User: The target is an M67 family metallopeptidase from Sphingomonas lacunae: MAVRISRAVLEAIISDASTTPTVERCGLLLGSADHVTAWLSVANVHPEPDQHFELDPATLIAVERAARQGHGPGVAGHYHSHPKGSAVPSLADAEAAAPDGRLWLMTAQGECRLWRSVAAMPLANDGTGALWLSRFVEEEIDVTD
The starting design is a 63-residue minibinder: QRRRFDLERITEAELARLTVDEFFDLVDQLYEAGMSDEEIARALVPVMRNGRVGGLHAALRAR
Where do they meet?

Expert: At a mostly helical site. On binder helix 2, F24 lies against target I61, E64, R65 and R68, V27 against target I61, and Y31 against target R65. Binder D21 and D28 form salt bridges with target R68 and R65, respectively. On binder helix 3, A41 covers target P57 and A58, V45 meets target P57, and R49 pairs with target E54. All structures and binding changes here are computed, with none confirmed by measurement.

User: If we make the binder swaps E38->Q + A41->F, does it hold the target any differently?

Expert: Yes, it is predicted to lose hold. Binder E38 only grazes target A58, while A41 fits against target P57 and A58. The variant has no reliable pose. A phenyl ring may be too bulky for a methyl group's place, though the swaps are not separated.

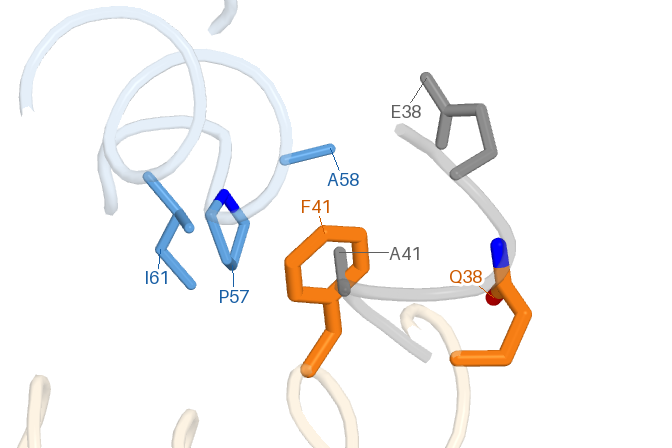
E38->Q + A41->F near target P57, A58 and I61, with old side chains gray, new ones orange and target residues blue. The close-ups each come from a single predicted structure, whose polar contacts are dashed; a bond that most other predictions lack is treated as absent in the text.

User: Might V20->P + S36->A + E38->Q be expected to bind more poorly than the start?

Expert: No, it is expected to bind better, and becomes the current lead. Before and after, binder position 20 brushes target R68, position 38 brushes target A58, and loop position 36 has no lasting contact. The contacts don't explain the gain. Since Q38 is tolerated here, F41 looks the likelier cause of the previous loss.

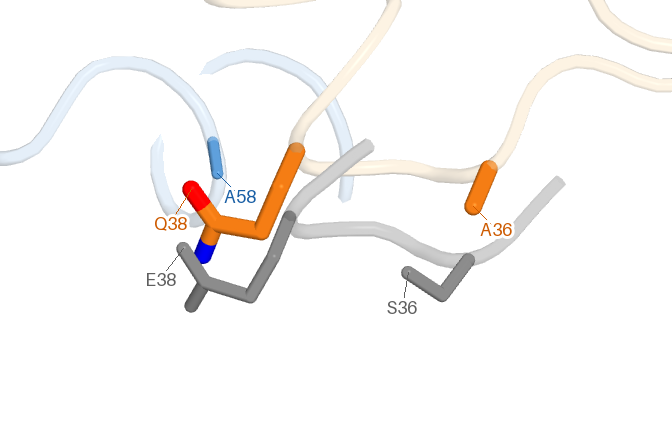
S36->A + E38->Q, shown with target A58.

User: Can F24->L + Q38->E out-bind the current lead?

Expert: No, it is predicted to fall short. Binder L24 keeps target E64 and R68 but gives up I61 and R65, and binder position 38 leaves target A58. Target R68 gains backbone hydrogen bonds with binder L24 and D21 and a salt bridge with D25, although binder R2 brings a like charge near it. The added polar contacts apparently cannot replace the ring's broad packing.

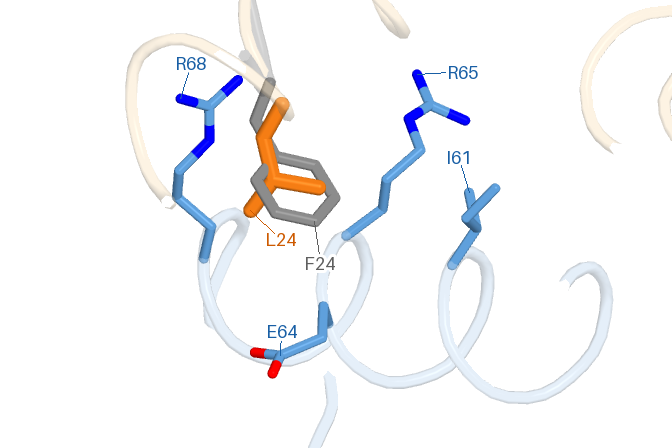
F24->L beside target I61, E64, R65 and R68.

User: Does F24->A + Y31->F push affinity up or down?

Expert: Far down, by prediction, with no dependable pose. Alanine removes the binder ring that spans target I61, E64, R65 and R68, while F31 drops the hydroxyl from the ring beside target R65. The first is the larger chemical change and plausibly the costlier.

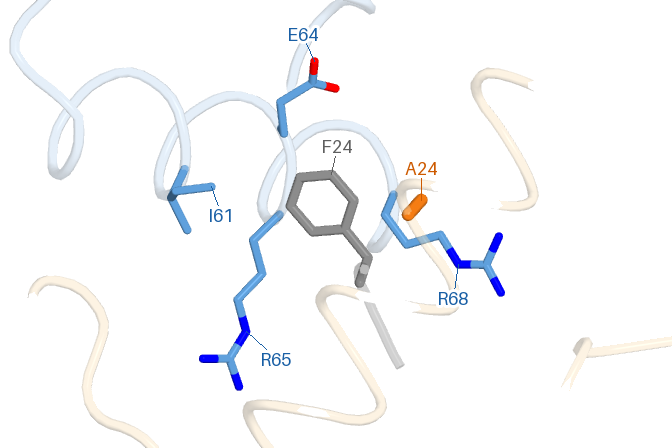
F24->A beside target I61, E64, R65 and R68.

User: With F24->M + A41->N + V45->T, does the binder hold on any differently?

Expert: Yes, its modelled hold is much weaker, and its placement is uncertain. Flexible methionine replaces the binder's flat ring, and both side chains covering target P57 become more polar. Burying polar groups against a proline ring usually costs energy, but no single swap can be blamed.

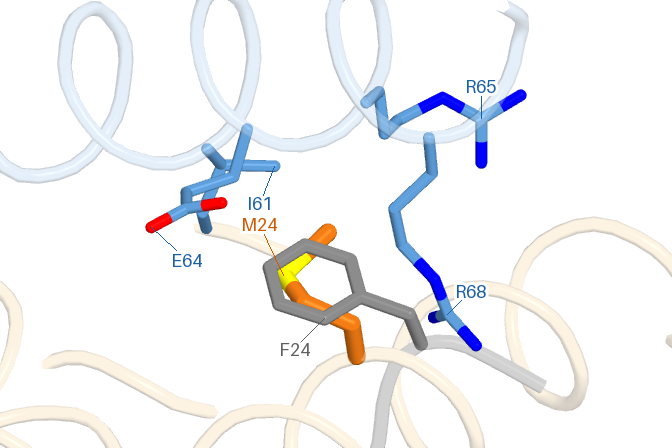
F24->M beside target I61, E64, R65 and R68.

User: Might Y31->N + A41->G bind more poorly?

Expert: Yes, much poorer binding is expected, and no clear pose emerges. The binder loses the ring resting on target R65 and the methyl against target P57 and A58. Glycine may also loosen helix 3, since it allows the backbone more freedom.

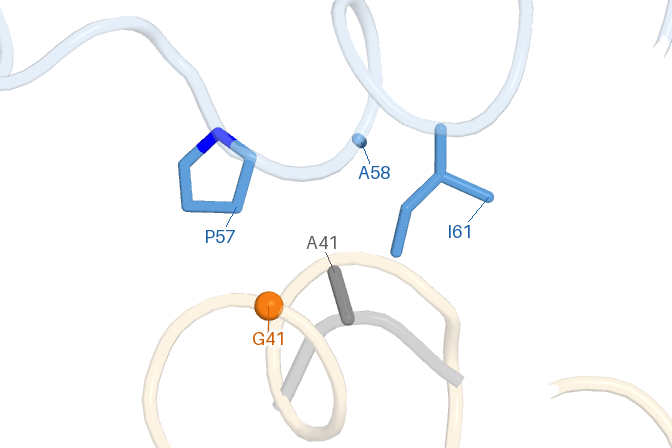
A41->G near target P57, A58 and I61.

User: Can Y31->L + A41->F beat the current lead?

Expert: No, it falls far short in the prediction, without a trustworthy pose. Leucine replaces the binder's aromatic contact with target R65, and phenylalanine again adds bulk facing target P57 and A58. Glycine, asparagine and phenylalanine at binder position 41 all appear in losing trials, suggesting an alanine-sized space, though each comes with other swaps.

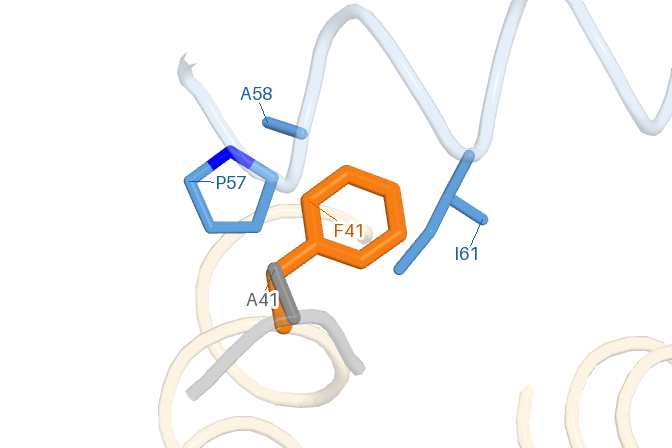
A41->F near target P57, A58 and I61.

User: Which way does F24->M + R49->Y move affinity?

Expert: Sharply down, as computed. The binder gives up both its ring against the target helix and the positive charge paired with target E54. Either could matter, and the new contacts cannot be read with confidence.

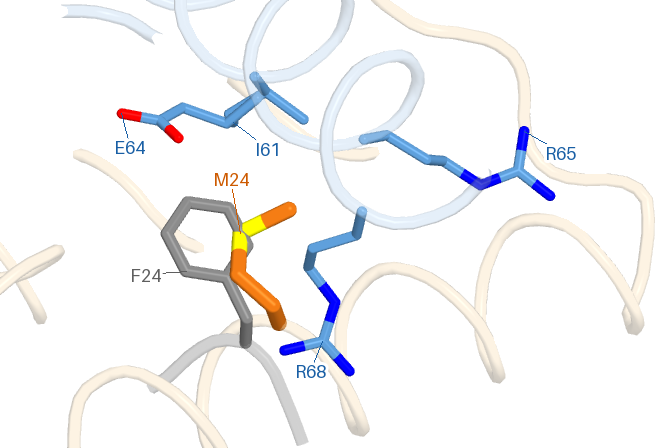
F24->M facing target I61, E64, R65 and R68.

User: Does swapping in F24->Y + D28->N change the binder's hold?

Expert: Yes, a large loss is predicted, with no settled pose. Both swaps roughly preserve shape, but binder N28 lacks the charge for the salt bridge with target R65, and Y24 adds a hydroxyl to a packed ring. The missing charge or a poorly accommodated hydroxyl could be responsible.

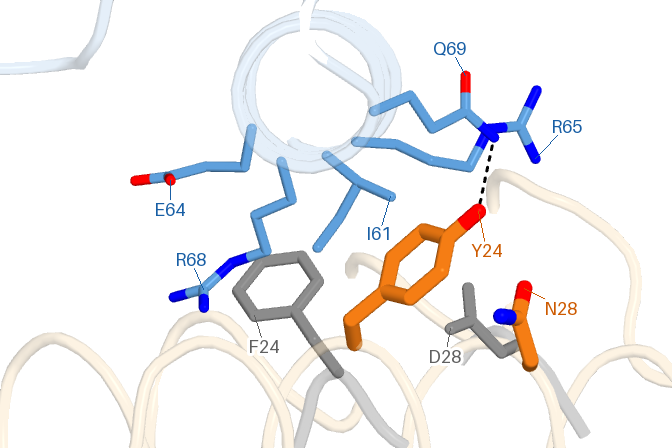
F24->Y + D28->N near target I61, E64, R65, R68 and Q69.

User: Should we expect poorer binding from F23->Y + D37->Y + V45->E?

Expert: Yes, far poorer binding is expected, and the variant cannot be placed reliably. In the current lead, F23 has no steady target contact, loop residue D37 skims target A58, and V45 rests on target P57. Putting a carboxylate into that nonpolar contact seems the likeliest problem, although the tyrosines may contribute.

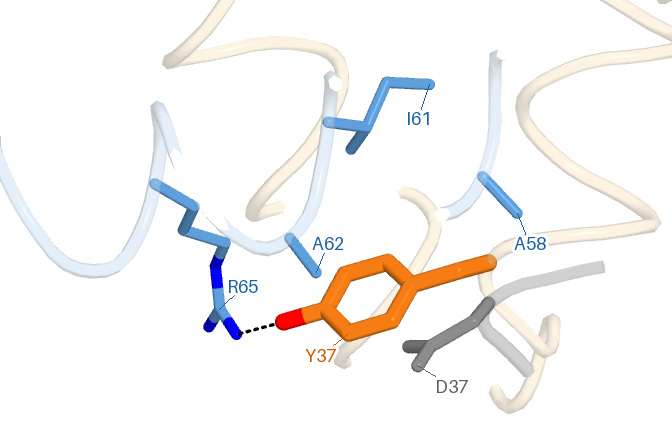
D37->Y near target A58, I61, A62 and R65.

User: Can I40->L + N50->H out-bind the current lead?

Expert: Yes, it is predicted to, and both swaps carry forward. Binder H50 lies against target A98, where N50 has no steady contact, while position 40 stays out of the interface. The pose also shifts. Binder R42 takes over the salt bridge to target E54 from binder R49 and meets target P57, and binder Q38 hydrogen bonds to target D56. Binder F24 and V27 lose their packing with target I61. The gain may come from the histidine contact, the new seating or both.

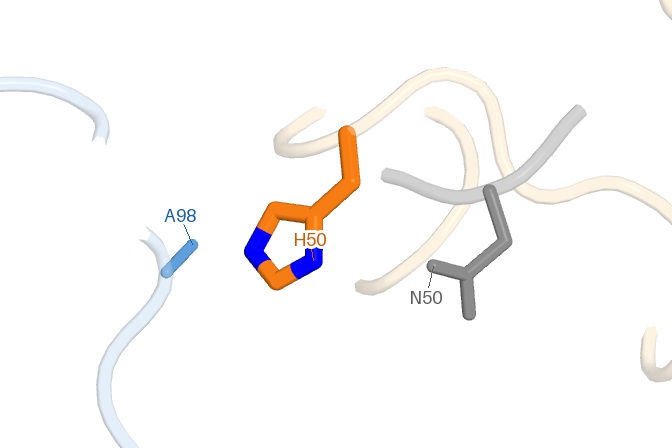
N50->H near target A98, with the old binder laid onto the new pose.

User: Does Y31->L + R42->E send affinity up or down?

Expert: Steeply down, in the prediction, leaving no credible pose. In the current lead, Y31 only brushes target I61 and R65, whereas R42 lies along target E54 and P57. Glutamate there would turn attraction to target E54 into repulsion, a plausible cause, though Y31->L also appears in an earlier loss.

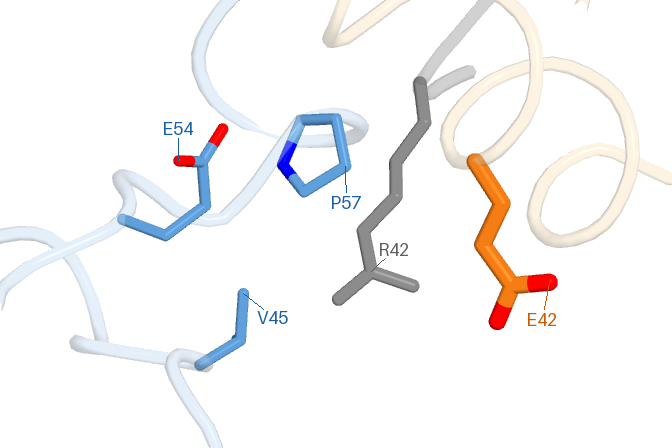
R42->E near target V45, E54 and P57.

User: If we swap in F24->I + D28->A, is the hold any different?

Expert: Yes, it is computed to be far weaker, and the pose is unresolved. Branched isoleucine probably cannot cover target E64, R65 and R68 as the ring does, and alanine removes the salt bridge to target R65. That arginine thus stands to lose both a packing partner and a countercharge.

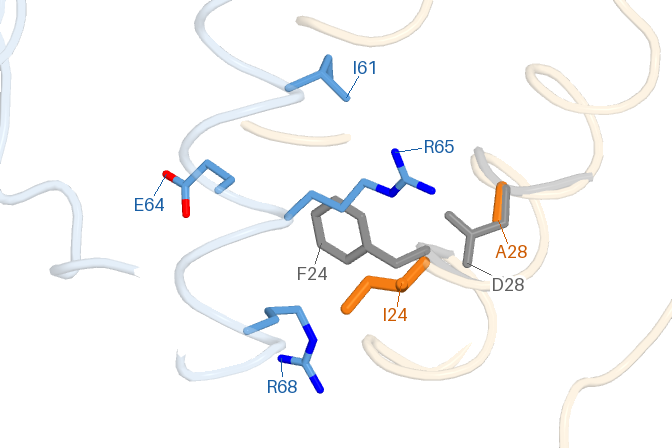
F24->I + D28->A near target I61, E64, R65 and R68, with the variant laid onto the earlier design's pose.

User: Might Q38->K + R42->K bind more poorly?

Expert: No, predicted binding is similar, and the current lead stays. Binder K38 loses the hydrogen bond to target D56, while K42 keeps target P57 but loses the salt bridge to target E54. Neither polar link seems essential. If E42 hurts in the earlier trial, repulsion is therefore a better explanation than the missing bridge alone.

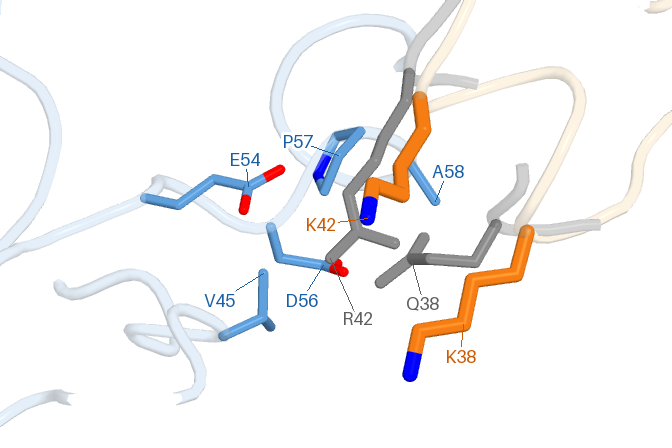
Q38->K + R42->K near target E54, D56, P57 and A58.

User: Can D21->P + F24->L outdo the current lead?

Expert: No, it is predicted to fall far short. Binder P21 loses the salt bridge with target R68, and L24 retains only that arginine, dropping target E64 and R65. Binder Q38 also loses target D56. In exchange, binder V27 meets target R65 and binder R49 leaves the like charge of target R102, apparently too little to offset the losses.

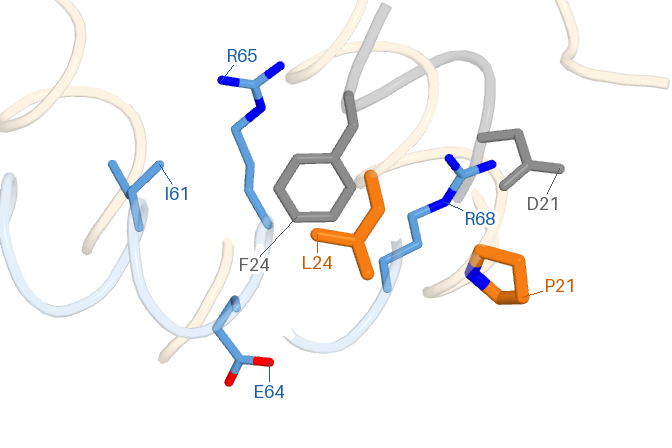
D21->P + F24->L beside target I61, E64, R65 and R68.

User: What is your view on P20->A + R42->Q + V45->I: affinity up or down?

Expert: Far down, as modelled. Binder A20 loses a light touch on target R68, Q42 keeps target P57 but loses E54, and I45 keeps target P57 and I61 but loses L60. Binder M48 comes off target I61 as binder Y31 settles onto it. Again, binder V27 meets target R65 and binder R49 leaves target R102. Since the bridge to target E54 seems dispensable, disturbed helix 3 packing or the lost positive charge may matter more.

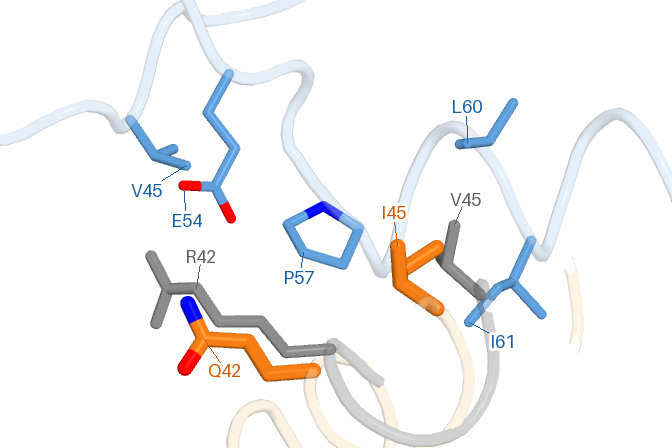
R42->Q + V45->I near target E54, P57, L60 and I61.

User: With P20->V + F24->W, does the binder hold on any differently?

Expert: Yes, it is predicted to hold better, and becomes the current lead. Binder W24 keeps target E64, R65 and R68 and also reaches I61, while V20 grazes target R68 just as proline does. The larger ring is the likelier source of the gain, although the trial does not isolate it.

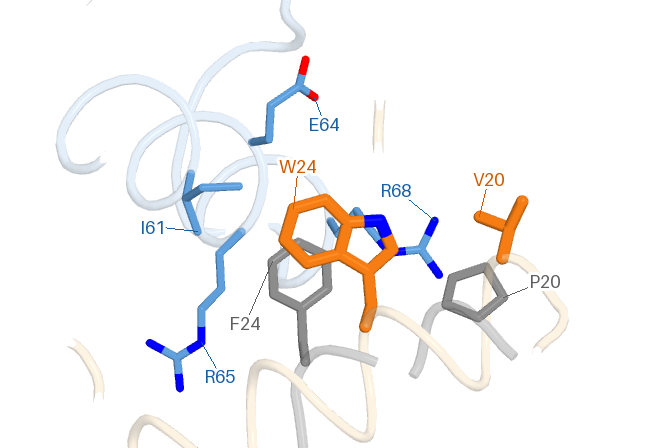
P20->V + F24->W beside target I61, E64, R65 and R68.

User: Which design comes out best overall?

Expert: That one, with predicted binding far better than the start. It carries F24->W + S36->A + E38->Q + I40->L + N50->H, and position 20 is back to valine.
Its sequence is: QRRRFDLERITEAELARLTVDEFWDLVDQLYEAGMADQELARALVPVMRHGRVGGLHAALRAR

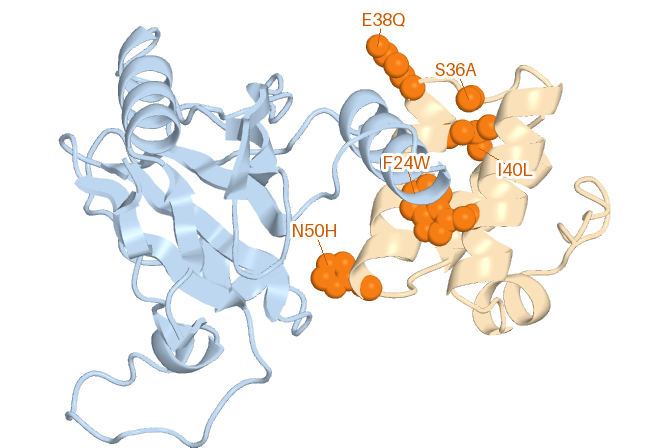
The final complex, with the target pale blue, the binder pale orange and side chains that differ from the start as orange spheres.

User: What does this target want from a binder?

Expert: The predictions favor nonpolar packing flanked by complementary charges. On binder helix 2, that means a broad aromatic at position 24, with tryptophan spanning target I61, E64, R65 and R68. Acidic binder D21 and D28 pair with target R68 and R65, and binder Y31 lays its ring against the latter.

On binder helix 3, they favor small A41 against target P57 and A58, and hydrophobic L44, V45 and M48 over target I61, with the last two also covering target L60. Binder position 42 suits a long positive side chain, arginine or lysine, beside target P57, and binder H50 extends the interface to target A98.

They argue against nonaromatic residues at binder positions 24 and 31, removing the acids at 21 or 28, bulk or glycine at 41, polar groups at 41 or 45, and an acid at 42. Even the conservative binder residues Y24 and I45 appear in large predicted losses. Every trial combines swaps, so these preferences for individual positions remain inferences.